Q: The target is a bacterial MqsR family toxin from a type II toxin-antitoxin system, and the binder is a nanobody.

Target sequence: MEKRKPHYGLDALKMLLLHESTRIVTRSGRLGAAMLGYFDDEAMVSRVIRLVPREFYKSMTTYGNSRIWQDVYRTKDGNVGIYVKLQKSLDGKGVIISFKPLDEEVV

Starting binder: QVQLVESGGALVQPGGSLRLSCAASGFTVSKDLIRWYRQAPGKEREWVAGMAGKYYYISYEDSVKGRFTISRDDARNTVYLQMNSLKPEDTAVYYCNVIKKKEYWGQGTQVTVSS

Where do they meet?

A: The site is mostly helical. The target offers hydrophobic Met15, Leu18, Val45 and Ile49, acidic Asp11 and Glu42, and a loop carrying His19, Ser21 and Thr22. Numbering is sequential along each chain, not an antibody scheme. All structures and outcomes here are computed, not measured, and real binding may differ.

Q: Trial 1 changes the binder's leucine 33 to valine, in CDR1. What happens?

A: A large loss is predicted. Leu33 rests against the target's Leu18, and with the shorter valine no reliable complex emerges. Lost reach may matter in this setting. The starting design remains the running best.

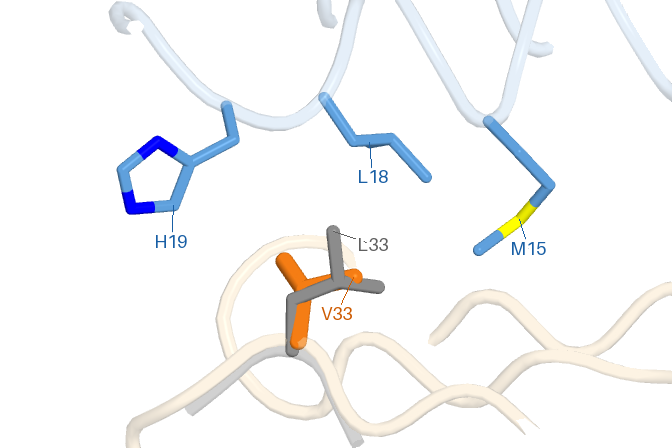
Leucine 33 to valine near Met15, Leu18 and His19, with the old side chain gray, the new one orange and target residues blue, as in every close-up. In every panel, a dashed line is a polar contact in that particular model; the description keeps to bonds found in a majority of the models.

Q: Trial 2 takes alanine 52 to serine, in CDR2.

A: This is predicted to be beneficial, and Ser52 joins the running best. Alanine sits against the target's Leu18, which serine only grazes. The binder's Leu33 picks up the target's Met15, while its Ser59 loses packing against Asp11. These small shifts don't clearly explain the gain.

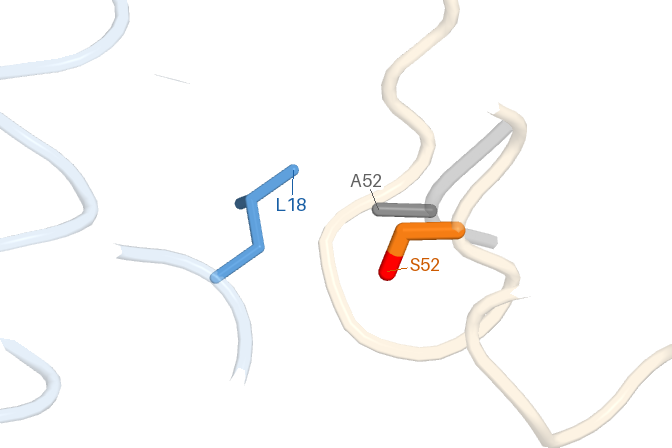
Alanine 52 to serine beside the target's Leu18.

Q: How does leucine 33 to valine fare in trial 3, with Ser52 present?

A: It is predicted to be strongly deleterious. Leu33 now touches both Met15 and Leu18 of the target, and valine again leaves the binder without a dependable placement. Leucine stays.

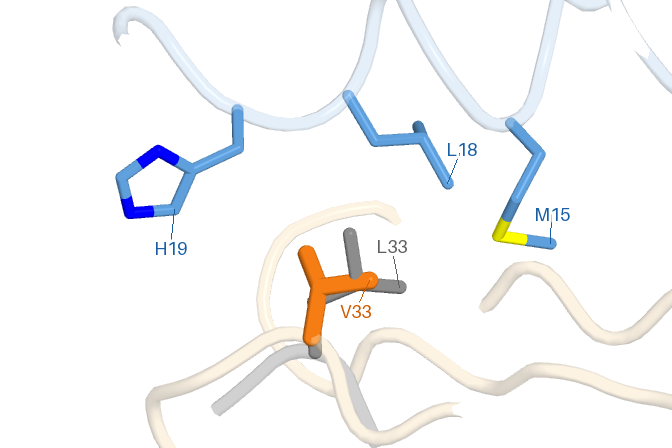
Leucine 33 to valine near the target's Met15, Leu18 and His19.

Q: Trial 4 turns glycine 50 to glutamate, in CDR2.

A: The prediction is a large loss. Gly50 just brushes the target's Met15, and the variant has no convincing bound arrangement. A bulky, charged side chain probably fits poorly beside that hydrophobic residue.

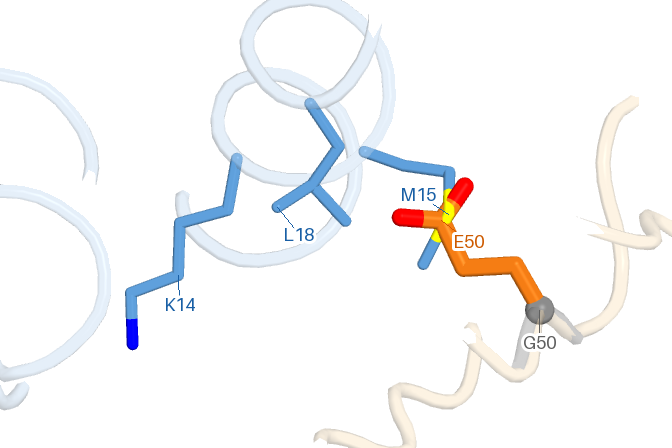
Glycine 50 to glutamate, laid onto the earlier pose, with the target's Lys14, Met15 and Leu18.

Q: What about trial 5, lysine 54 to serine?

A: That is predicted to be deleterious. Lys54, in CDR2, forms a salt bridge with the target's Glu42, whereas the short, uncharged serine makes no lasting contact. The binder's Ser59 regains its packing against Asp11, but this apparently cannot replace the charge pair.

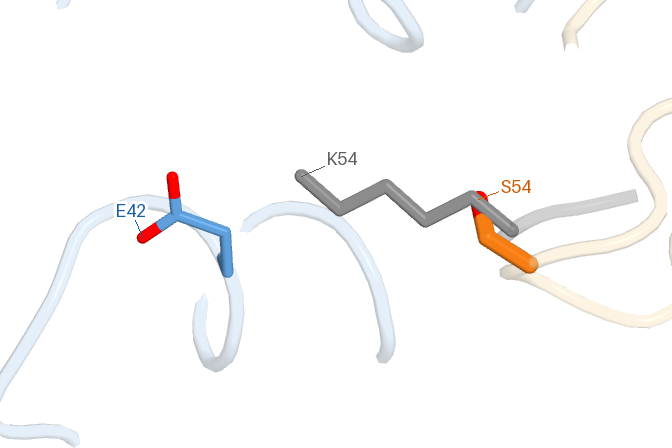
Lysine 54 to serine, with the target's Glu42.

Q: Trial 6 changes isoleucine 99 to alanine, in CDR3.

A: A predicted gain makes this the new running best. Either residue lies against the target's His19 and hydrogen-bonds to it through the backbone. The differences are nearby: the binder's Arg35 gains a hydrogen bond to the Met15 backbone, its Lys100 a backbone hydrogen bond to His19, and its Glu103 contact with Thr22, though Leu33 lets go of Met15. The smaller side chain may let CDR3 settle closer to the target's loop.

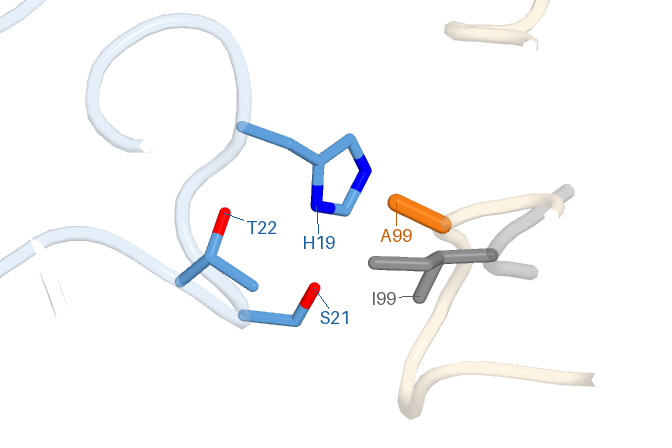
Isoleucine 99 to alanine, with the target's His19, Ser21 and Thr22.

Q: Trial 7 takes tyrosine 57 to glutamine, in CDR2.

A: This edit is predicted to be highly deleterious. The tyrosine covers the target's Met15, Leu18 and Ile49, and with glutamine the complex cannot be placed with confidence. A flexible polar side chain is probably a poor substitute for a broad ring on this patch.

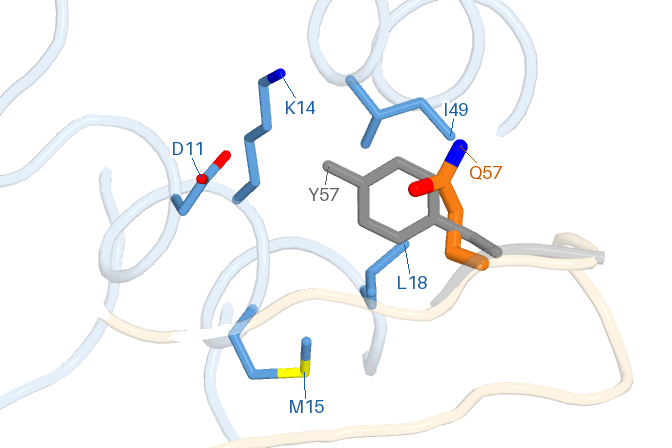
Tyrosine 57 to glutamine, with the target's Asp11, Lys14, Met15, Leu18 and Ile49.

Q: And serine 59 to aspartate, in trial 8?

A: It brings a predicted loss. Ser59, in CDR2, hydrogen-bonds to the target's Asp11. Aspartate still touches that residue but sets one negative charge against another, a likely source of repulsion. The backbone hydrogen bond from the binder's Lys100 to His19 also disappears.

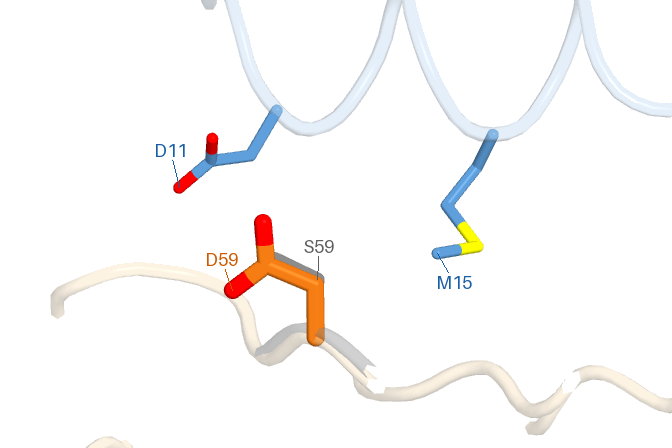
Serine 59 to aspartate, with the target's Asp11 and Met15.

Q: Trial 9 turns glycine 50 to aspartate.

A: A large loss is predicted. Glycine's faint contact with the target's Met15 gives way to no credible complex, as with glutamate. Both replacements add bulk and negative charge, so either property could be responsible.

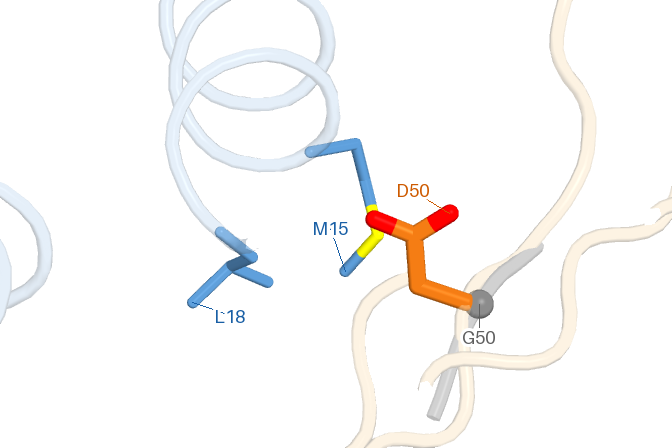
Glycine 50 to aspartate, laid onto the earlier pose, with the target's Met15 and Leu18.

Q: What does tyrosine 57 to leucine do in trial 10?

A: It is predicted to be deleterious, and the binder shifts position. Leucine keeps the target's Met15 but trades Leu18 and Ile49 for Asp11 and Lys14. The binder's Arg35 leaves Met15 and hydrogen-bonds to Ser21, its Trp47 moves from Asp11 to Leu16, and its Ser59 bonds to the Ala12 backbone. Hydrophobicity alone seems insufficient without the ring's reach.

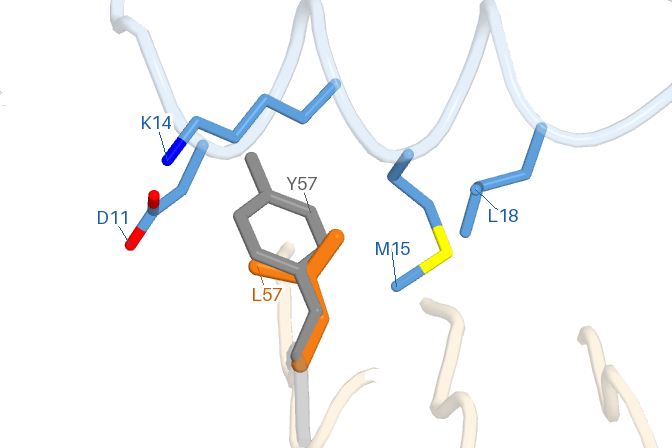
Tyrosine 57 to leucine, the old binder laid onto the new pose, with the target's Asp11, Lys14, Met15 and Leu18.

Q: Trial 11 is leucine 33 to valine, now alongside Ser52 and Ala99.

A: This time it is predicted to be beneficial, and Val33 enters the running best. Leucine touches only the target's Leu18 here, while valine reaches both Leu18 and His19. The binder's Lys100 also gains a backbone hydrogen bond to Ser21. Only Ala99 distinguishes this from trial 3, so the edit's value depends on position 99. Perhaps the two smaller side chains together let His19 nestle closer.

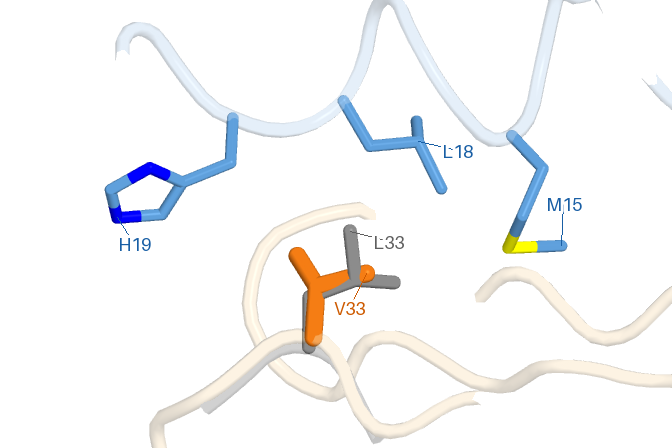
Leucine 33 to valine, with the target's Met15, Leu18 and His19.

Q: Trial 12 changes arginine 35 to leucine, in CDR1.

A: The result is a large predicted loss. Arg35 lies along the target's Met15 and hydrogen-bonds to its backbone and to Thr22. Leucine's side chain cannot form such bonds, and no reliable complex is found.

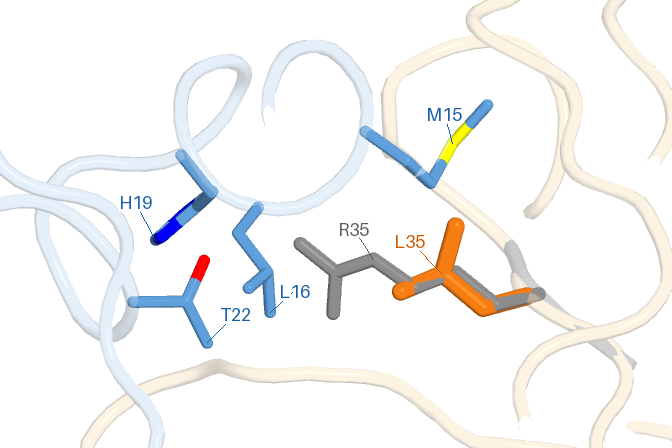
Arginine 35 to leucine, laid onto the earlier pose, with the target's Met15, Leu16, His19 and Thr22.

Q: What of arginine 35 to glycine, in trial 13?

A: It is predicted to be strongly deleterious, again with no trustworthy placement. Glycine gives up the packing against the target's Met15 as well as the hydrogen bonds. Together with leucine, this suggests the position needs arginine's length and polar tip.

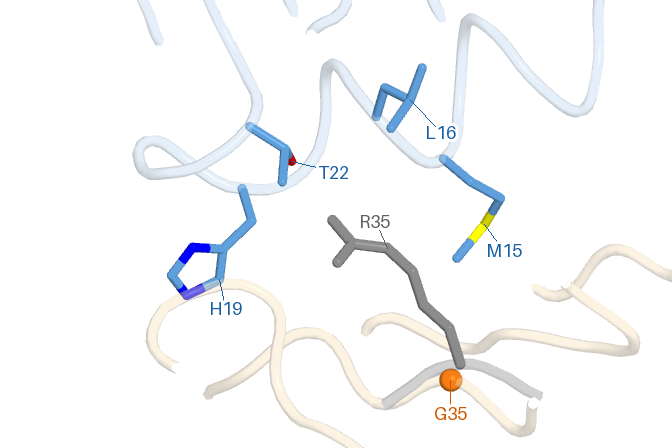
Arginine 35 to glycine, with the target's Met15, Leu16, His19 and Thr22.

Q: Trial 14 takes tyrosine 55 to glutamine, in CDR2.

A: A large loss is predicted. Tyr55 spans the target's Leu18, Val45 and Ile49, and glutamine retains only Leu18. The binder's Lys54 and Tyr57 also lose their packing against Glu42 and Lys14, respectively. The ring seems both to cover hydrophobic surface and to steady its neighbors.

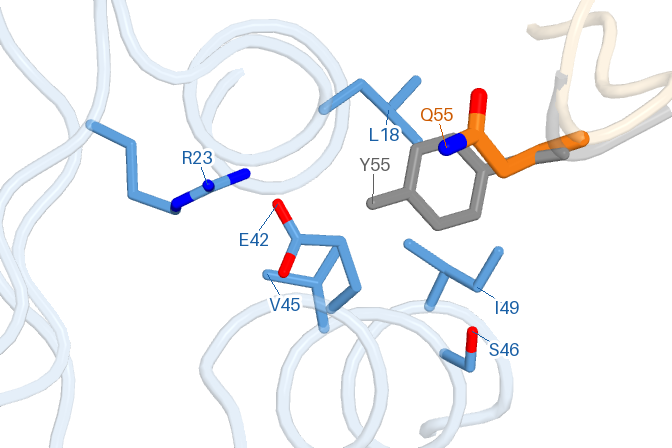
Tyrosine 55 to glutamine, with the target's Leu18, Arg23, Glu42, Val45, Ser46 and Ile49.

Q: How does valine 33 to threonine fare in trial 15?

A: The prediction is a loss. Threonine keeps the target's Leu18 but drops His19, while the binder's Ser59 gains packing against Asp11. Threonine resembles valine in shape, so swapping a methyl for a hydroxyl probably suits this nonpolar contact less well.

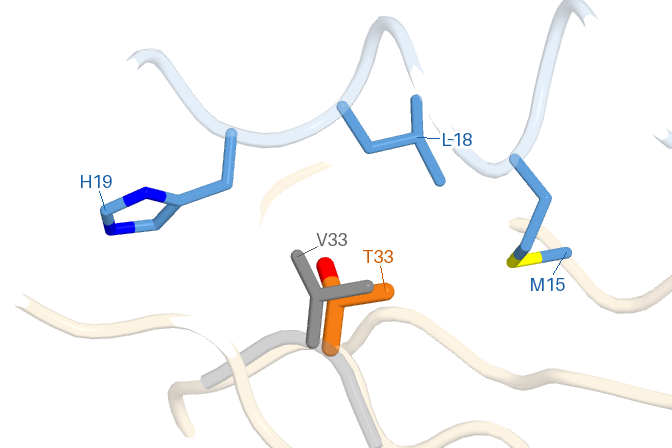
Valine 33 to threonine, with the target's Met15, Leu18 and His19.

Q: Trial 16 turns tyrosine 57 to glutamate.

A: That is predicted to be highly deleterious. Tyrosine contacts the target's Lys14, Met15, Leu18 and Ile49, whereas glutamate merely skims Ile49. The binder also loses Ser59's hydrogen bond to Asp11 and Lys54's packing against Glu42. All the replacements tried here lack the ring, and the polar ones fare worst, which points to a need for broad nonpolar cover.

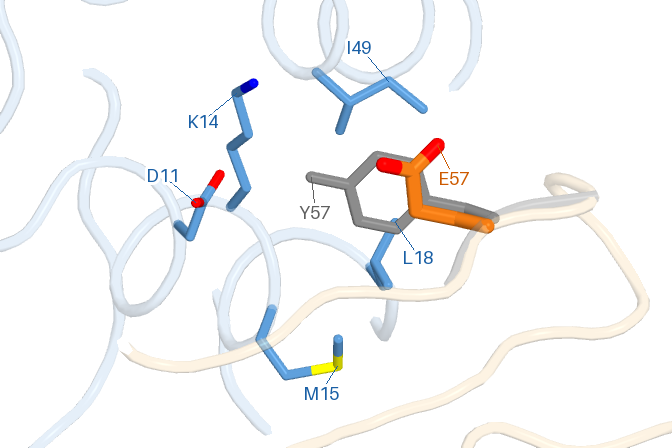
Tyrosine 57 to glutamate, with the target's Asp11, Lys14, Met15, Leu18 and Ile49.

Q: Which design is best overall?

A: The one from trial 11, combining alanine 52 to serine, isoleucine 99 to alanine and leucine 33 to valine. It shows a large predicted gain over the start, though its modelled interface is only moderately confident.

Final binder: QVQLVESGGALVQPGGSLRLSCAASGFTVSKDVIRWYRQAPGKEREWVAGMSGKYYYISYEDSVKGRFTISRDDARNTVYLQMNSLKPEDTAVYYCNVAKKKEYWGQGTQVTVSS

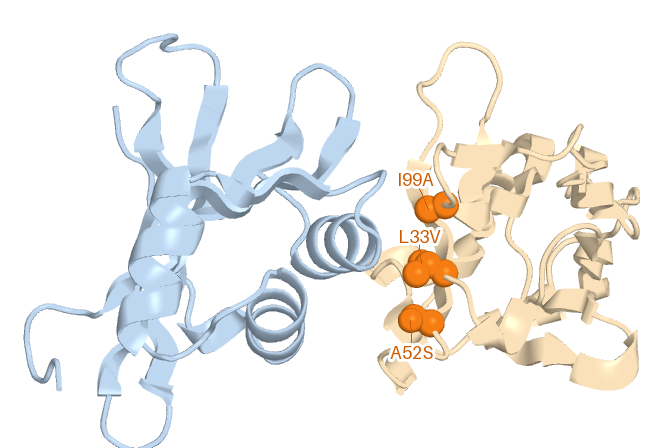
The whole final complex, with the target pale blue, the binder pale orange and the side chains that differ from the start as orange spheres.

Q: What does this target want from a binder?

A: The predictions favor aromatic rings at binder positions 55 and 57, covering the target's hydrophobic patch of Met15, Leu18, Val45 and Ile49. Around them, they favor Arg35 bonding to the Met15 backbone and Thr22, Lys54 pairing with Glu42, and Ser59 bonding to Asp11. The framework's Trp47 and Lys65 also contact the target, but no edit tests them.

Near the target's His19 loop, small side chains are favored: alanine at binder position 99 and, only in its company, valine at 33. Serine is preferred to alanine at 52, for unclear reasons. The predictions argue against acidic residues at 50, 57 or 59, threonine in place of Val33, and giving up either tyrosine ring or the long, basic side chains at 35 and 54.